Side-chain changes in a minibinder against a Thermoprotei DUF424 family protein

The residue to get your bearings from is a glutamine, a polar side chain in an otherwise largely hydrophobic strand of the target, a DUF424 family protein from Thermoprotei. A 64-residue minibinder pairs one of its own strands with this one. All structures and binding outcomes here are computational estimates, and none has been measured.

Target sequence: MTNPLRCYYYPNIALSSTCIVVEERWCYVKVHRKGRDVLVAVCDEALLGREIQAGDLRLRVKEEFYGGVRVRVSEIASYLEEATIVNALGNDVVSELAKLIEVVMDAAVDIGGVLHVQLLLR

Starting binder: MKKPKFYVNLYNAEDGDYDGNPDGFEELDTSDAKEAKRLAKEIKEEKEKETGKKYLYLLAVLIQ

In silico complex, binder last:
Amino acid sequence: MTNPLRCYYYPNIALSSTCIVVEERWCYVKVHRKGRDVLVAVCDEALLGREIQAGDLRLRVKEEFYGGVRVRVSEIASYLEEATIVNALGNDVVSELAKLIEVVMDAAVDIGGVLHVQLLLR
Amino acid sequence: MKKPKFYVNLYNAEDGDYDGNPDGFEELDTSDAKEAKRLAKEIKEEKEKETGKKYLYLLAVLIQ
């Protein structure tokens, strides 16, 4: 099932019923708590349970690690408030984090066309 | 404004487990992300030459 589409009307487009379609992007978020650590594992929706081919390596995107609740990518910022560690896999979730923390895009590692970053927050 | 600290995590490619303990972990002597990747790749390649095994490197960044 593809993400639901949203229709927006831009302000300042006078006398026009122009609808700008914006695709919703979804991800999975799983929170792992152990002692004082709060690890937020987040991955793009399309990646869960799949394998990433990186050269000779086949890397499984584990449901047991990333397979939590399905949320909008735009909502992942709220998870940073309690997180001590963030493990983010996917171009959409990494790009969203980069809006909040400048270094993220430069720090992300490309594995088989998929970006990964780990943030240590606390 | 504090500079970021970078760490490299190395994972044995046969295990495929990026949510566990790394097989190698080092602080990188730089606050520049591009240099951190260059150093991480060198560390990965040196370990591969030394052990004869394949590794994946991933970065962690300390935000403060």

That glutamine is target Gln118. Binder Leu59, Val61 and Ile63 make backbone hydrogen bonds along target Gln118 and Leu120, the binder's helix lies by target Asp106 and Ala107, and an acidic binder loop reaches target Lys62. Each trial changes the template, meaning the best binder so far, which at first is the starting sequence.

Trial 1, Ala33Val/Leu58Met, is predicted to be about as effective a binder as the template. In the helix, Val33 keeps alanine's contact with target Asp106 and adds target Ala107. On the second strand, Met58 stays against target His116 but trades target Val109 for Val117 and Gln118. The nonpolar contacts shift without a net benefit, so the template stays.

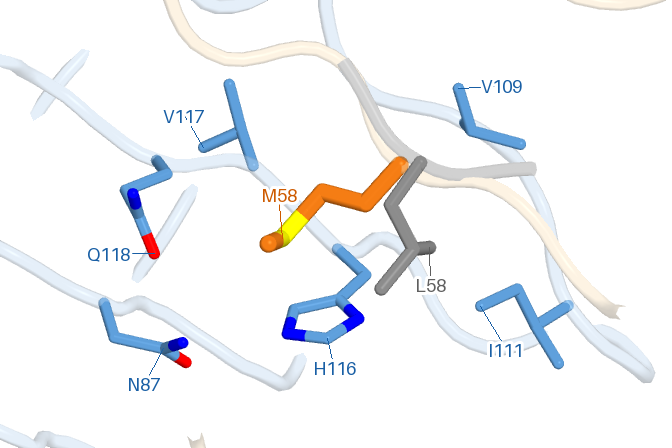
Leu58Met, with the old side chain gray, the new one orange, and target residues including Val109, His116, Val117 and Gln118 blue. These views use one predicted model apiece and draw its polar contacts as dashes; the text follows the consensus of the predictions, so the two can differ.

In trial 2, Asp19Glu/Lys37Val behaves in the model as a compromised binder. Loop residue Glu19 still touches target Phe65 but lacks aspartate's salt bridge to target Lys62. In the helix, Lys37 donates hydrogen bonds to the target backbone at Asp106 and Ala108, whereas the short, nonpolar valine only grazes Asp106. Either loss could matter, and neither change is kept.

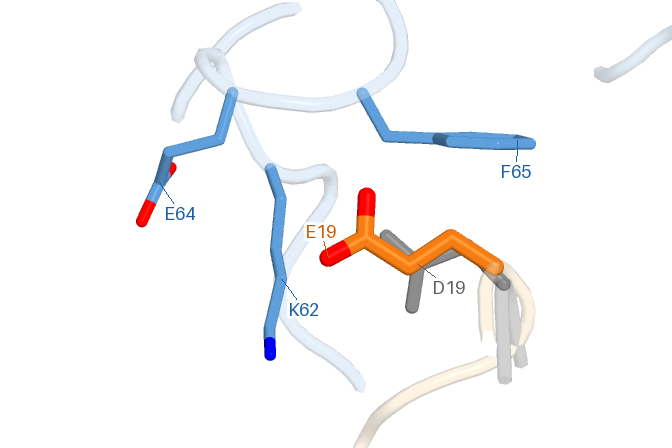
Asp19Glu beside target Lys62, Glu64 and Phe65.

Trial 3, Gly16Leu/Leu59Ala, yields a binder expected to grip the target far less firmly than the template does. Leu16 gains a backbone hydrogen bond to target Lys62, which the loop's glycine only brushes. Ala59 preserves the strand pairing with target Gln118 but loses leucine's contacts with target Ala107 and Val109. Uncovering that hydrophobic patch is a plausible cause, though the loop change may contribute. The pair is dropped.

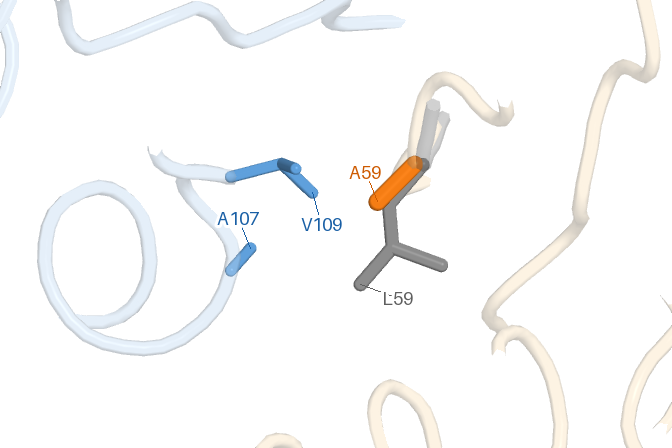
Leu59Ala with target Ala107 and Val109.

Following Lys37Glu/Leu59Arg in trial 4, the modelled complex shows severely impaired binding. Glu37 has no stable contact, and Arg59 takes over lysine's hydrogen bonds to the target backbone at Asp106 and Ala108. Arginine also lies across target Ala107 and Val109, but its backbone no longer pairs with target Gln118. A charged group may fit poorly on this patch, although its effect cannot be separated from losing Lys37. The template stands.

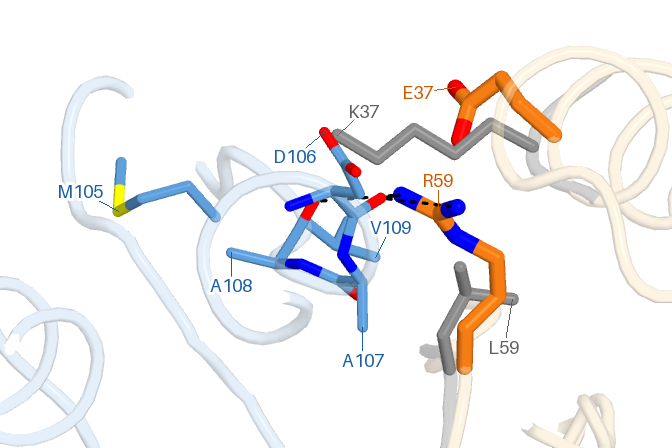
Leu59Arg and Lys37Glu alongside target residues Met105 through Val109.

In trial 5, Tyr7Phe/Asp19Gly appears inconsequential for predicted binding and is not adopted. On the first strand, Phe7 meets target Leu120 as tyrosine does, so the hydroxyl looks dispensable. Gly19 gives up the salt bridge to target Lys62 and only skims target Phe65 and Asn87. That tolerance suggests Lys37 is the more important loss in trial 2.

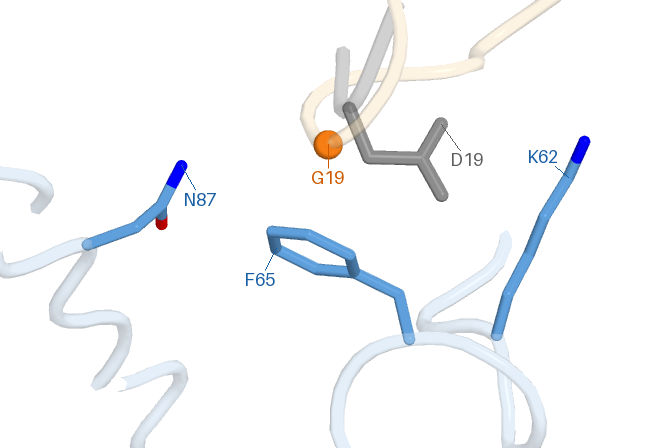
Asp19Gly near target Lys62, Phe65 and Asn87.

For trial 6, Asp17Pro/Leu59Tyr, the direction of predicted binding is steeply downward. Pro17 removes a loop salt bridge to target Lys62. Tyr59 still covers target Ala107 and Val109, but loses the backbone pairing with target Gln118, as arginine does. Perhaps a bulkier side chain here pushes the strands apart, though the proline could share the blame. Both changes are discarded.

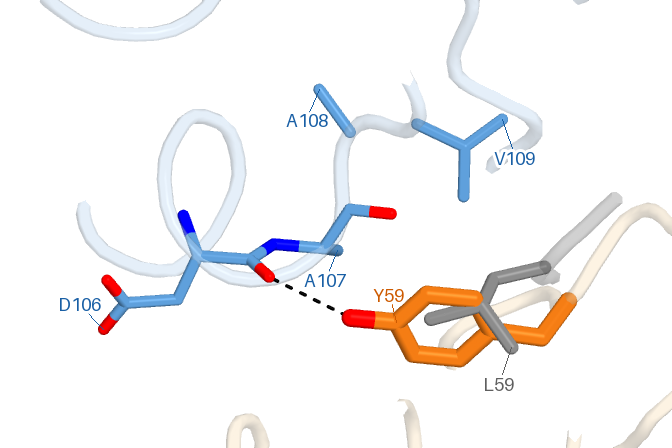
Leu59Tyr against target Asp106, Ala107, Ala108 and Val109.

As a variant of the template, Asn21Phe in trial 7 is predicted to be a stronger binder. The loop asparagine has no lasting contact, while the phenyl ring settles among target His32, Lys34, Asp37, Leu39 and Ile85. Leucine, isoleucine and the hydrocarbon stem of lysine all offer nonpolar surface, and burying it probably explains the gain. Nearby, binder Tyr18 picks up a hydrogen bond to target Asn87. This variant becomes the template.

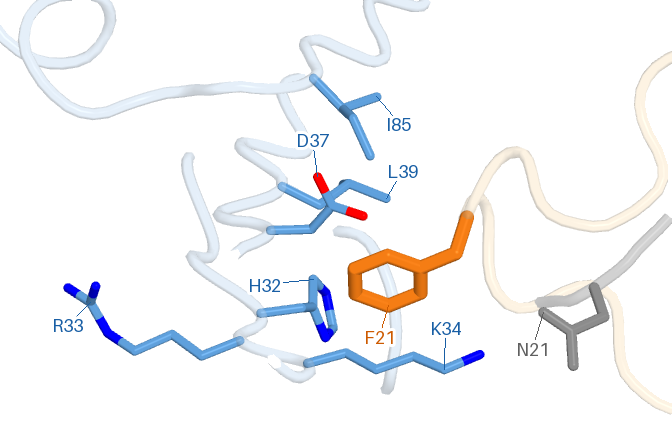
Asn21Phe among target His32, Lys34, Asp37, Leu39 and Ile85, with the old binder overlaid on the new pose.

In trial 8, Phe21Asp behaves as a poorer binder in the calculation. Aspartate keeps none of the ring's contacts and forms no stable salt bridge with target Lys34, and the bond from binder Tyr18 to target Asn87 also goes. With both asparagine and aspartate disengaged, this spot seems to favor nonpolar bulk. Phe21 stays.

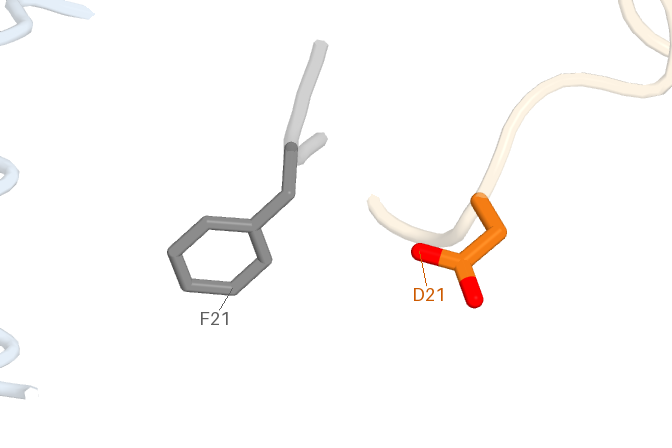
Phe21Asp with the old binder overlaid on the new pose and no target residue near enough to draw.

Trial 9, Phe25Ser, gives a binder computed to hold the target less firmly than the template. This loop phenylalanine rests against target Gln118, while the small serine makes no persistent contact. Binder Asn9 also loses its hydrogen bond to that glutamine, so the ring may both cover it and support the neighboring polar interaction. Phe25 is retained.

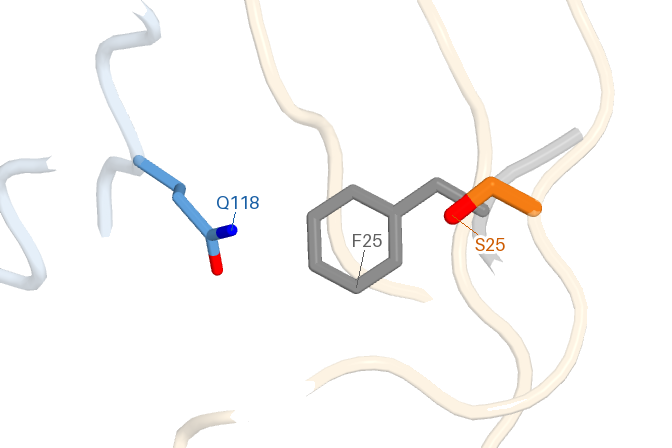
Phe25Ser next to target Gln118.

After Phe6Tyr/Asp15Thr in trial 10, the complex shows essentially unchanged predicted binding. Either ring at position 6, on the first strand, touches target Ala107. Loop residue Thr15 makes a backbone hydrogen bond to target Arg60, where aspartate has no regular partner, and binder Tyr11 and Gly16 gain bonds to target Arg60 and Lys62, respectively. The contacts do not explain why this brings no benefit. The template is unchanged.

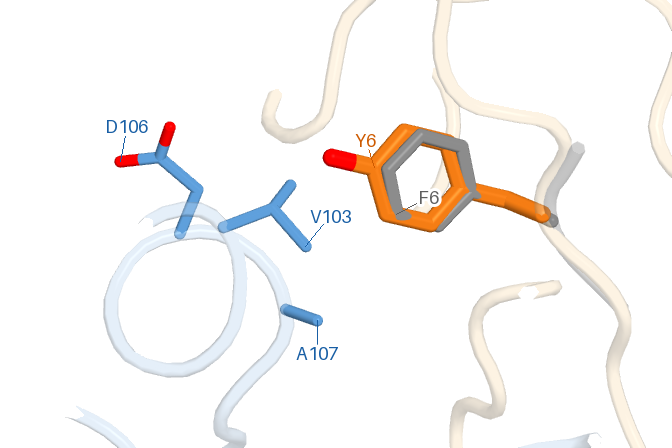
Phe6Tyr with target Val103, Asp106 and Ala107.

In trial 11, Asp15Thr/Gly20Pro appears beneficial to modelled binding. The hydrogen bonds gained in trial 10 return, and Pro20 sits against target Leu39 and Phe65, which glycine only brushes. Proline adds a nonpolar ring and restricts the backbone, possibly steadying the loop beside Phe21. Comparison with trial 10 points toward the proline, but neither change is tested alone. Both enter the template.

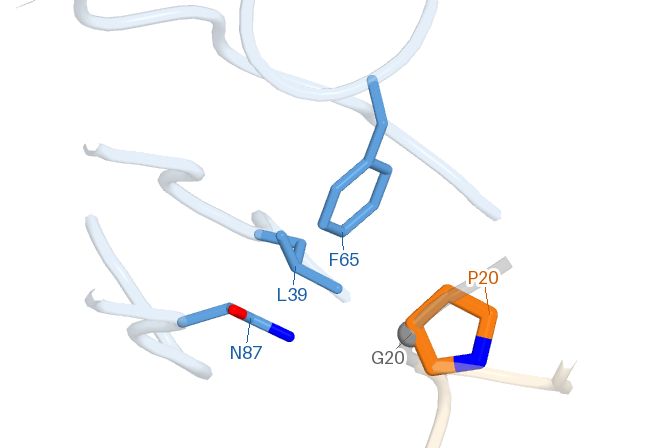
Gly20Pro beside target Leu39, Phe65 and Asn87.

For Tyr18Glu in trial 12, predicted binding heads downward. The loop tyrosine hydrogen-bonds to target Asn87, whereas glutamate finds no stable partner. Binder Pro20 also loses target Leu39, and binder Tyr11 loses its bond to target Arg60, suggesting that Tyr18 helps position the surrounding loop. The template keeps its tyrosine.

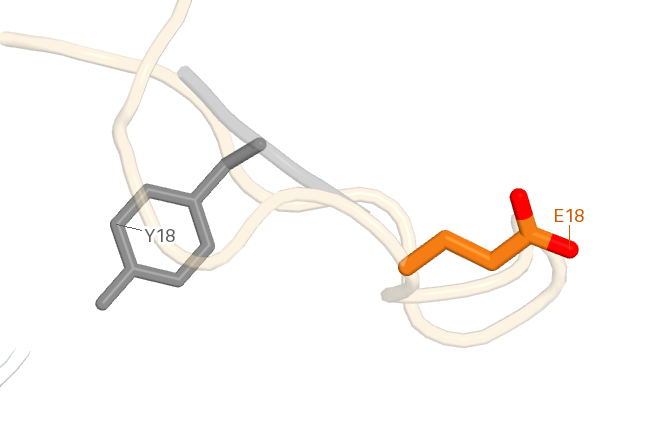
Tyr18Glu with the old binder superimposed on the new pose and no target residue within drawing range.

Trial 13, Lys54Glu, is expected to bind about as well as the template. Both versions of this loop residue lean on target Leu57, presumably through their methylene groups, which would explain why reversing the charge matters so little. The change is not carried forward.

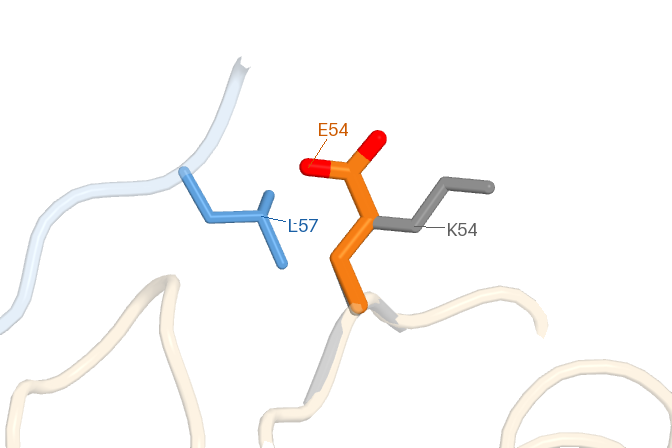
Lys54Glu next to target Leu57.

In trial 14, Ala60Ser behaves as a weakened binder in the model and is rejected. On the second strand, serine keeps alanine's contact with target Gln118, adds a hydrogen bond to it and reaches target Leu120. However, binder Leu59 loses a backbone hydrogen bond to that glutamine, and binder Phe25 loses target Leu120. The hydroxyl may merely compete for an already satisfied partner while paying the cost of leaving water.

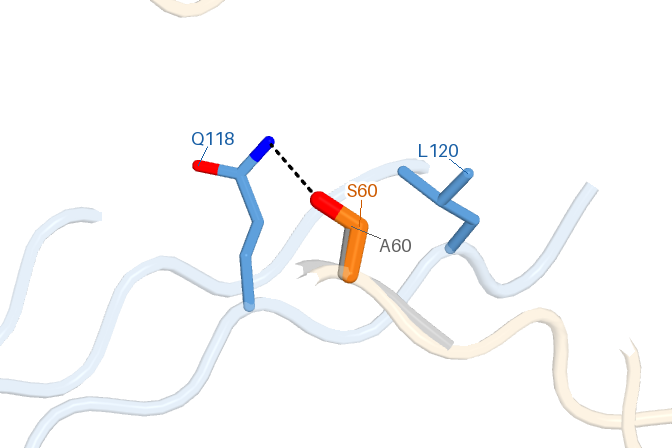
Ala60Ser with target Gln118 and Leu120.

Trial 15, Leu56Ile, yields a binder predicted to grip about as firmly as the template. At the start of the second strand, isoleucine preserves the contact with target Leu57 and adds target Ile111. Either hydrophobic shape seems adequate, and Leu56 remains.

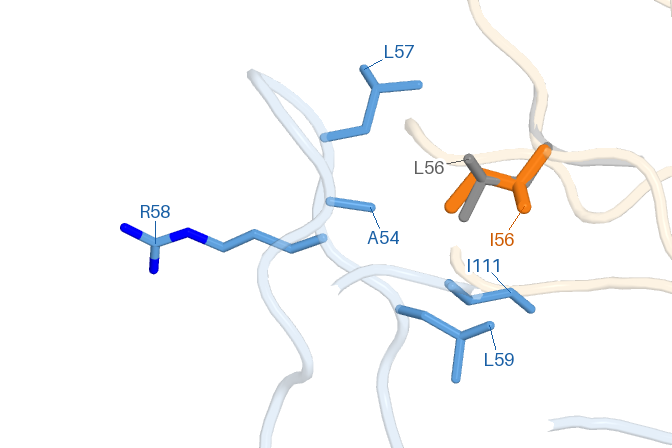
Leu56Ile among target Ala54, Leu57, Leu59 and Ile111.

Following Ala13Pro/Leu56Ile in trial 16, computed binding is about the same as the template's. Ile56 again touches target Leu57 and Ile111. In the loop, Pro13 keeps alanine's contact with target Leu57 and adds a backbone hydrogen bond to target Arg60. As in trial 10, extra bonding there comes without a clear gain, so neither change is kept.

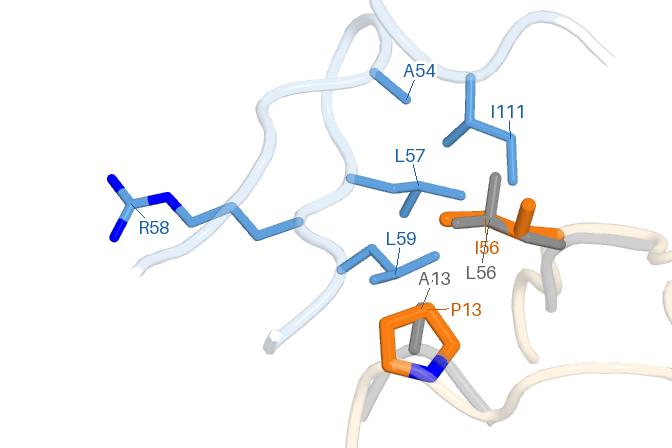
Leu56Ile and Ala13Pro around target Ala54, Leu57, Arg58, Leu59 and Ile111.

The best design overall is therefore Asp15Thr/Gly20Pro/Asn21Phe, which is predicted to bind far better than the starting binder.

Final binder: MKKPKFYVNLYNAETGDYDPFPDGFEELDTSDAKEAKRLAKEIKEEKEKETGKKYLYLLAVLIQ

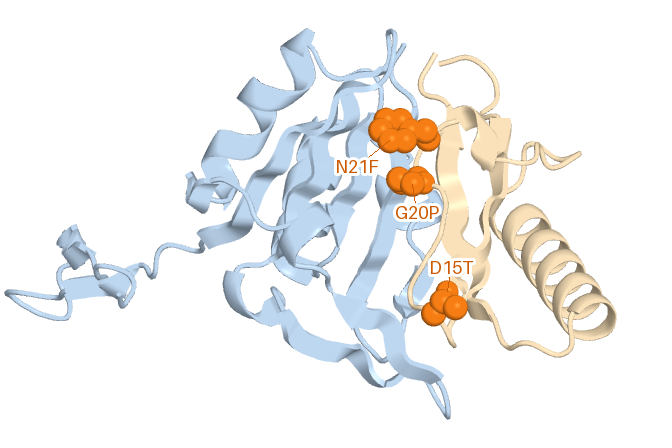
The whole final complex, with the target pale blue, the binder pale orange and side chains that differ from the start as orange spheres.

Against this target, the predictions favor a binder strand paired with target Gln118 and Leu120, with aliphatic side chains at binder positions 59, 61 and 63. Leucine looks the best fit of those tried at 59, covering target Ala107 and Val109 while preserving the pairing. Alanine, arginine and tyrosine all accompany large predicted losses, though always with a second change. Around target Gln118, the models prefer a small nonpolar Ala60 and an aromatic Phe25 on the binder, and binder Lys37 probably helps by bonding to the target backbone.

In the binder's loop, they favor Phe21 against the surface around target Leu39, Tyr18 reaching target Asn87, and Pro20 together with Thr15. Binder positions 6, 7, 13, 33, 54, 56 and 58 tolerate the changes tried, and 19 accepts glycine. The predictions argue against swapping the loop's aromatic rings for small polar or acidic side chains, putting a hydroxyl at 60, or assuming that an added hydrogen bond means tighter binding.